# Designing a minibinder against a DUF6888 protein

The target is a DUF6888 domain-containing protein from Cyanophyceae.

Target sequence: MRLKSVSVVKIKTGMPTTEQLQSLYRVSYQLTYTMLQPIHLICIDNRTKNLYILAGYEEELEFQIKPNGEVI

Starting binder sequence: NENTKKDVKLFIMKYIIVGALKLMRKKGMSPKEAFKEMVKRAIAAAKEKYPEQEGIDEIAEKAIKAAKEWFERKGIKVN

Predicted structure:
């Protein structure tokens, strides 16, 4: 095992999953470059481990990204 | 390709949400009408941006559902 293939494992230190990071890039790119919206805040909710994104000129665009990468 | 399908879904979802909020604020459209109009525009925009992607209409169904749920969590009825 080990060095030739690595499984993504649950991390208790609050590190985002690979899927979360991929979704974060896509959401951030679309909000800023494609739709010209400002992003004000990105953080982790330590209880749910969701990524939280606050965006929009009136802070009206609130999105979350679950550990599996699902954007809500 | 799965990465492209995820990109198309998120594009449609965000296009609907951002656009519908603009129509509601700037043109005073009802949430229902703004959402309906932006569904049409988002699908057209997705087909233009991803012309080689098959099954955009099926991807759009998932994106529309996600956008409806987003508004629902904010207490905004779009149906």
């Amino acid at each position: 095992m080990r060095l030739k293939s690595v499984s993504v494992v649950k991390i208790k230190t609050g590190m985002p999953t690979t899927e979360q990071l991929q979704s974060l890039y896509r959401v951030s790119y679309q909000l800023t470059y494609t739709m010209l919206q400002p992003i004000h805040l990105i953080c982790i909710d330590n209880r749910t481990k969701n990524l939280y994104i606050l965006a929009g000129y009136e802070e009206e665009l609130e999105f979350q990204i679950k550990p599996n990468g699902e954007v809500i | 390709n799965e990465n492209t399908k995820k990109d198309v879904k998120l594009f449609i979802m965000k296009y609907i949400i951002v656009g519908a909020l603009k129509l509601m604020r700037k043109k005073g459209m009802s949430p229902k009408e703004a959402f309906k109009e932006m569904v049409k525009r988002a699908i057209a925009a997705a087909k233009e941006k991803y012309p080689e992607q098959e099954g955009i209409d099926e991807i759009a169904e998932k994106a529309i559902k996600a956008a409806k749920e987003w508004f629902e969590r904010k207490g905004i009825k779009v149906n």

All structures and binding effects described here are inferred by computation, not observed in experiments.

## Binder helices 1 and 3

The first design makes the mutation R73E in binder helix 3, where Arg73 packs against Ile72 on a target strand. It ranks worse than the parent sequence, which at this point is the starting binder. No reliable bound structure emerges, so the cause is uncertain, but glutamate both shortens the side chain and reverses its charge.

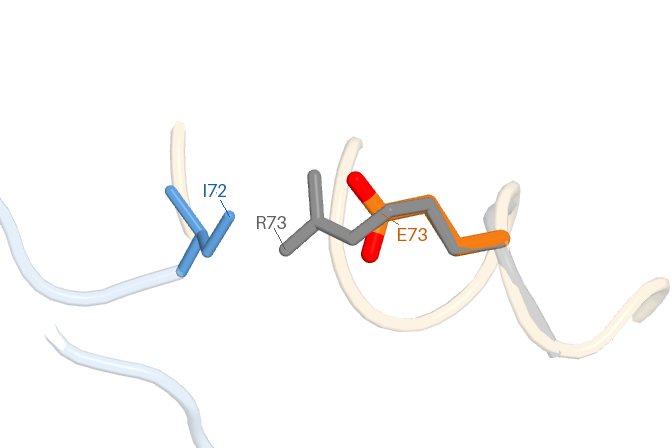
R73E overlaid on the parent's pose near target Ile72, with the old side chain in gray, the new one in orange and target residues in blue. Only one of the repeated predictions is pictured each time, with dashes for its possible hydrogen bonds; the text follows the consensus of the predictions, so the two can differ.

L10Y changes a leucine in binder helix 1 that rests against target Arg26 and Val71. The mutation is expected to hurt binding, and Leu10 stays. The complex cannot be modelled with confidence; one possibility is that a rigid ring and polar hydroxyl fit poorly in the space leucine occupies.

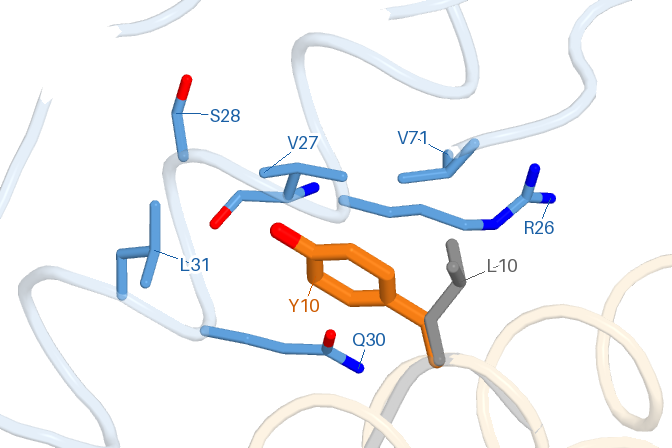
L10Y overlaid on the parent's pose, among target Arg26, Val27, Gln30 and Val71.

R73A cuts the arginine that meets target Ile72 down to a methyl group. This is predicted to be harmful, and again the binder's placement is uncertain. Alanine adds no negative charge, so a repelled carboxylate cannot explain both results at this position. Losing arginine's reach or positive charge could.

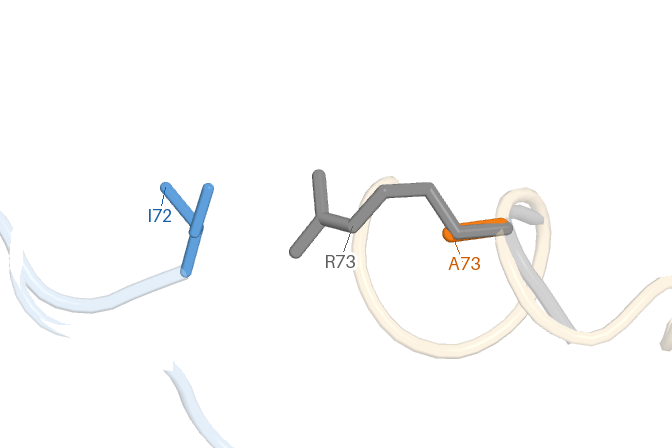
R73A overlaid on the parent's pose beside target Ile72.

In binder helix 1, Y15M replaces a tyrosine that lies against Met35 of the target helix. The design ranks worse and yields no dependable pose. Methionine is hydrophobic but very flexible, so it may offer Met35 a less settled surface than the ring does.

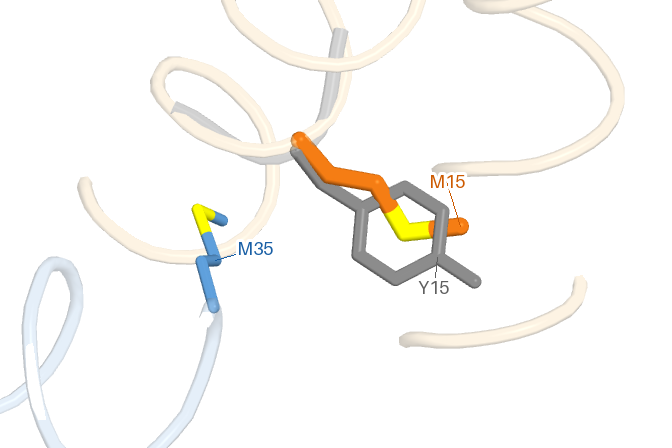
Y15M and the neighboring target Met35.

R73D puts a short acid in place of the arginine touching target Ile72. The mutation is predicted to be deleterious, with no trustworthy complex to inspect. Aspartate, alanine and glutamate all lack arginine's length and positive charge, so either property could matter. The parent sequence remains the starting binder.

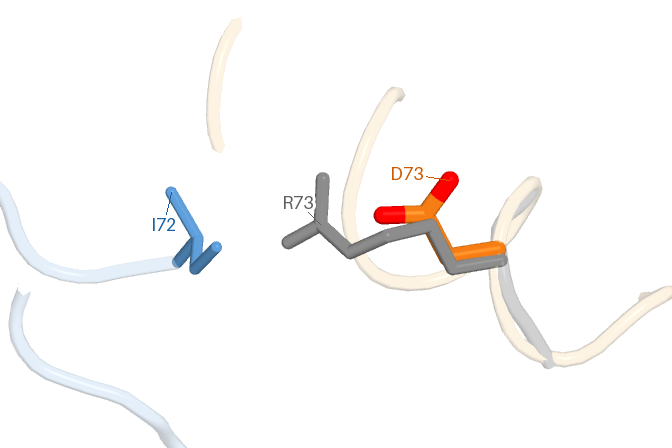
R73D overlaid on the parent's pose next to target Ile72.

## Where helix 1 meets the target's helix and strands

The next design combines N3E and K14W. Binder Asn3 hydrogen-bonds to target Arg26, while Lys14 lies against Val27, Met35 and Phe63. Together the mutations are expected to help, and the design becomes the parent sequence.

Glu3 packs against Arg26 and forms a salt bridge and a backbone hydrogen bond with it. Trp14 keeps lysine's partners and adds Leu31, although binder Ile17 loses contact with Phe63. Both changes make chemical sense: an acid meets a base, and a charge leaves a hydrophobic patch. Because they arrive together, neither can be given the credit.

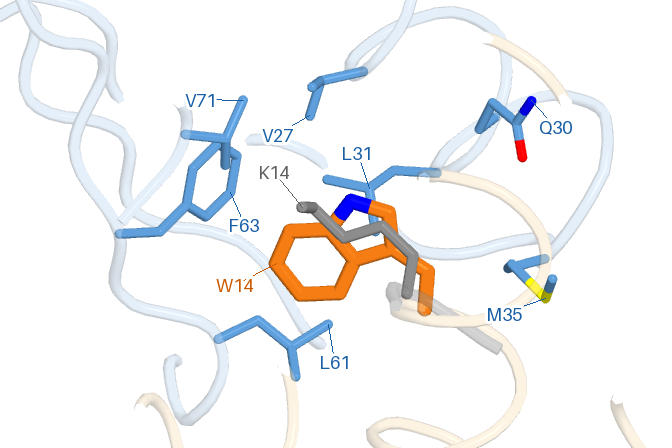
K14W among target Val27, Leu31, Met35 and Phe63.

V18K alters a binder valine that touches Gln37 in a target loop and Leu61 on a strand. It ranks worse, so valine stays. Lys18 keeps Gln37 but loses Leu61, and that lost hydrophobic packing may be the cost. Elsewhere, binder Leu21 gains contact with Glu60 and Arg25 pairs with Glu58, apparently without compensating.

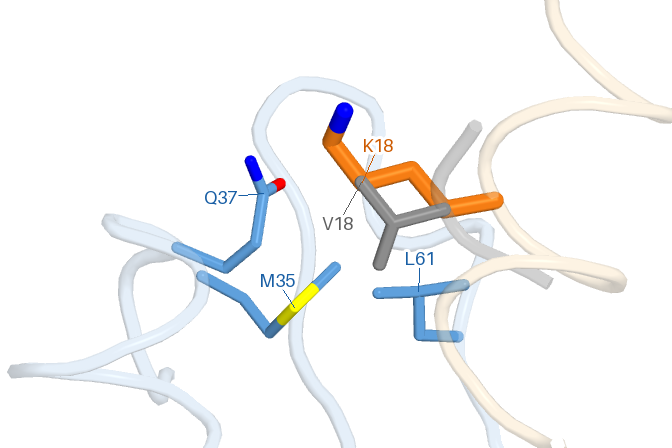
V18K with target Met35, Gln37 and Leu61.

I17V removes one carbon from a binder isoleucine that now only grazes target Leu61. The change is predicted to be beneficial and joins the parent sequence. Val17 is just as marginal a contact, while binder Phe11 gains packing against target Gln30. The helix may settle a little differently, but the local contacts do not explain the gain.

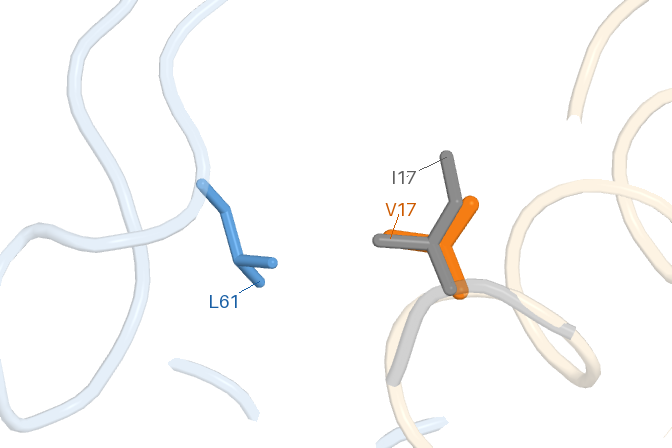
I17V near target Leu61.

V18K is now made on the parent carrying Val17, where Val18 still touches target Gln37 and Leu61. This time it ranks far worse, and no convincing bound arrangement is found. Lysine may again disturb packing against Leu61, though there are no contacts to show why the penalty grows.

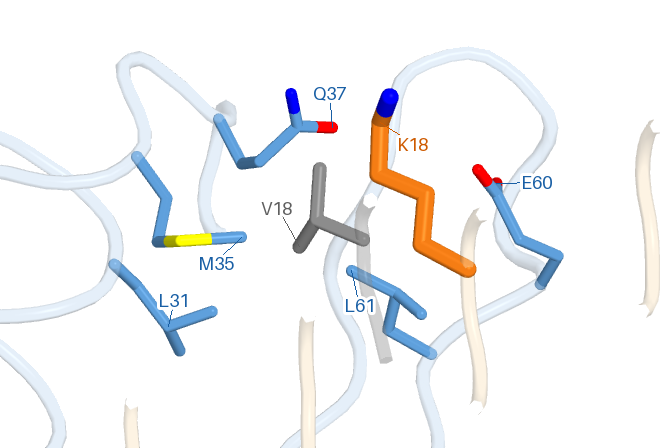
V18K in the vicinity of target Met35, Gln37, Glu60 and Leu61.

## The charged flanks and the middle of helix 1

K6T and R25H change opposite ends of the binder's contact helix. Lys6 packs against target Arg26 despite their like charges, and Arg25 forms a salt bridge with target Glu58. The pair is predicted to be very harmful and is dropped.

Thr6 still touches Arg26, but His25 makes no stable contact with the target. Histidine is shorter than arginine and mostly uncharged, so the lost bridge is a plausible cause, although the threonine may also contribute. Removing an apparent repulsion does not guarantee a better design.

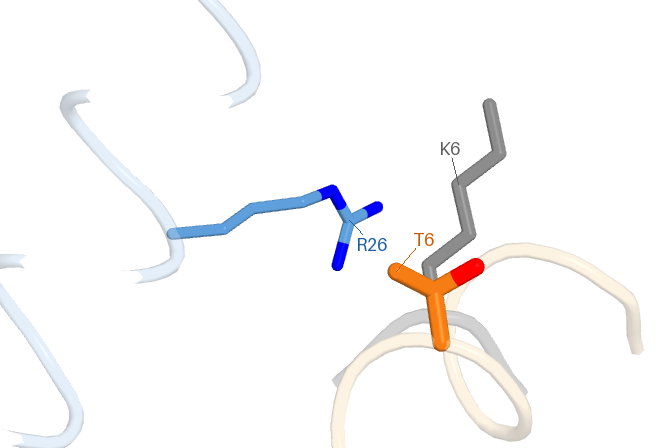
K6T beside target Arg26.

Y15P is paired with K49R. Binder Tyr15 contacts target Met35, whereas Lys49, in binder helix 2, only brushes Thr34. The design ranks far worse, and its binding geometry is unresolved. Proline is the likelier culprit because it lacks the backbone amide hydrogen needed in the middle of a helix, but neither mutation is tested alone.

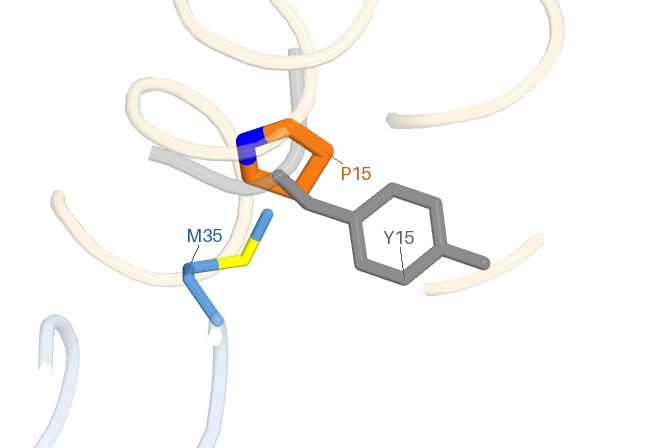
Y15P next to target Met35.

## The surface around target Met35 and Phe63

W14L replaces the binder tryptophan, which in the current parent contacts target Val27, Leu31 and Phe63. It is expected to help greatly, and Leu14 is carried into the parent sequence.

Leucine packs against Leu31, Met35 and Phe63. Other binder residues adjust too: Leu10 gains Val71, Trp70 gains Phe63, and Phe11 gains a backbone hydrogen bond with Gln30, while Lys74 loses one to the backbone of Glu62. A medium-sized hydrophobic side chain probably fills this site while letting its neighbors approach the target, which the bulky indole may hinder.

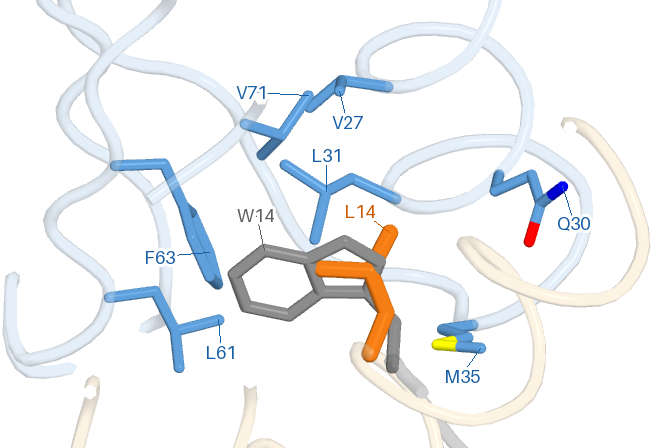
W14L surrounded by target Val27, Leu31, Met35 and Phe63.

V18K is made on the Leu14 parent, again replacing a valine that contacts target Gln37 and Leu61. Here it is predicted to be neutral, and it is not adopted. Lys18 now retains both partners and adds Met35, while the salt bridge from binder Arg25 to Glu60 disappears. Lysine may be tolerable when its hydrocarbon stem can still reach Leu61. The same mutation can thus fare quite differently in different parents.

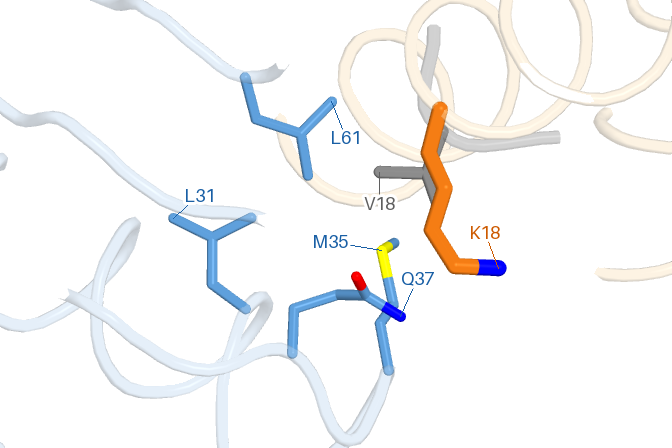
V18K with target Leu31, Met35, Gln37 and Leu61.

Y15W enlarges the binder ring that rests on target Met35. The design ranks about the same, so tyrosine stays. Trp15 still packs only against Met35, suggesting that its extra surface finds little to cover. Elsewhere, binder Leu14 gains Gln30, while the Phe11 hydrogen bond to Gln30 and the Arg25 bridge to Glu60 are lost.

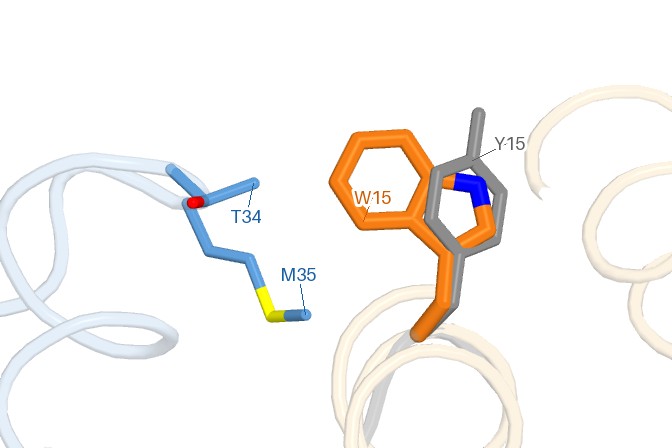
Y15W alongside target Thr34 and Met35.

L14E introduces an acid where binder leucine meets target Leu31, Met35 and Phe63. It is predicted to be deleterious, and leucine is retained. Glu14 keeps Met35 and Phe63 and trades Leu31 for Val27, so it still reaches the patch. However, none of these side chains can pair with a carboxylate, and shielding that charge from water is probably costly.

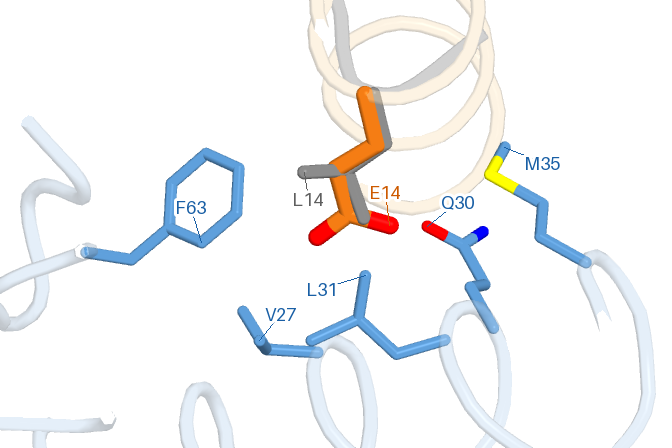
L14E facing target Val27, Leu31, Met35 and Phe63.

L14A and Y15K change adjacent binder residues: the leucine touching target Leu31, Met35 and Phe63, and the tyrosine touching Met35. This combination is expected to hurt severely and is set aside. Both new residues contact Met35, but Ala14 no longer reaches Leu31 or Phe63. An underfilled hydrophobic site could explain the result, as could lysine's charge beside Met35; the two effects cannot be separated.

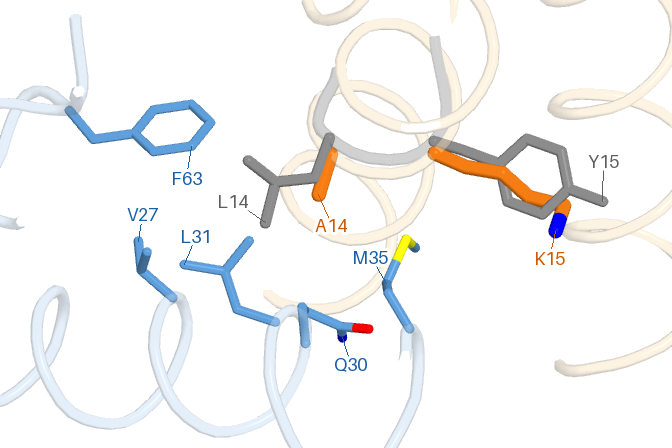
L14A and Y15K near target Leu31, Met35 and Phe63.

## The face of the target helix

D7N and F11L come together in binder helix 1. Asp7 forms a salt bridge with target Arg26 and a backbone hydrogen bond with Gln30. Phe11 has its own backbone hydrogen bond with Gln30 and packs against Thr34 and Met35. The pair is predicted to be harmless but offers no gain, so the parent sequence stands.

Asn7 only skims Arg26 and Gln30, and Leu11 packs against Gln30 alone. Binder Leu14 exchanges Leu31 for Gln30, and Met13 gains Val71. This repacking may offset the losses, or the original contacts may matter less than they appear to.

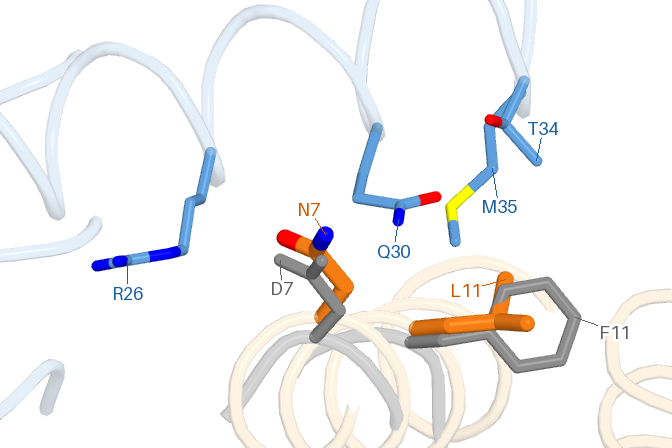
D7N and F11L with target Arg26, Gln30, Thr34 and Met35.

Y15L swaps the binder ring on target Met35 for a branched aliphatic side chain. The predicted effect is neutral, and Tyr15 is kept. Leu15 maintains the Met35 contact, though the Arg25 bridge to Glu60 is lost. An aromatic ring therefore seems unnecessary in this parent. Methionine's poorer result comes from the starting sequence, so it may reflect that background as much as the side chain.

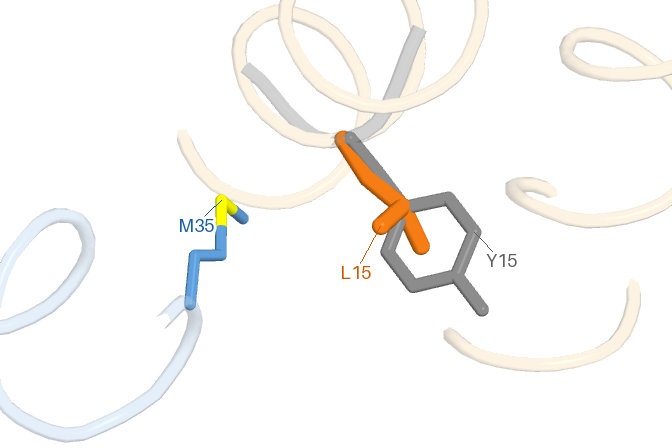
Y15L against target Met35.

## What this target wants from a binder

The best design carries N3E, K14L (by way of tryptophan) and I17V. It ranks far better than the starting binder, and its interface is predicted with confidence.

Final binder sequence: NEETKKDVKLFIMLYIVVGALKLMRKKGMSPKEAFKEMVKRAIAAAKEKYPEQEGIDEIAEKAIKAAKEWFERKGIKVN

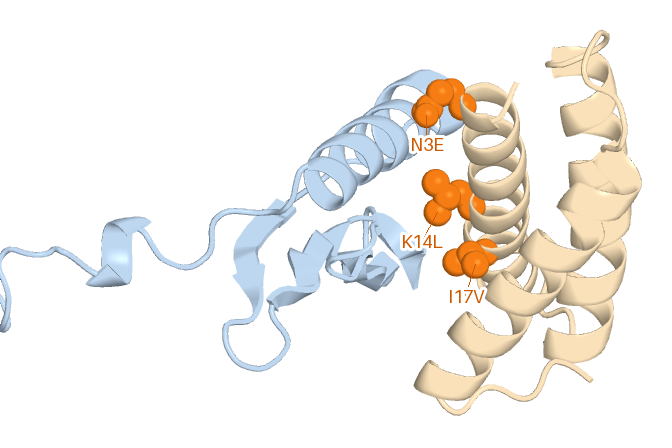
The whole final complex, with the target in pale blue, the binder in pale orange and side chains that differ from the start as orange spheres.

Most clearly, the predictions favor a medium-sized hydrophobic residue at binder position 14, against target Leu31, Met35 and Phe63. Leucine ranks above both tryptophan and glutamate. Around it, they favor Leu10 against Arg26, Val27 and Val71, and Val18 against Gln37 and Leu61. Position 15 covers Met35 about equally well with tyrosine, tryptophan or leucine, and valine is preferred to isoleucine at the peripheral position 17.

At the flanks, the favored design pairs binder Glu3 and Asp7 with target Arg26, and Arg25 with Glu60, although these bridges are not tested individually and those from Asp7 and Arg25 can disappear in neutral designs. Binder helix 3 supplies Trp70 against Phe63, Lys74 paired with Glu62, and Arg73 against Ile72, where arginine outranks every replacement tried.

The predictions argue against tyrosine at 10, an acid at 14, and alanine or acids at 73. Lysine at 18 is neutral at best, and methionine at 15 is disfavored in the starting sequence. On evidence from paired mutations only, they also discourage proline within helix 1, alanine at 14 with lysine at 15, and replacing Lys6 and Arg25 together.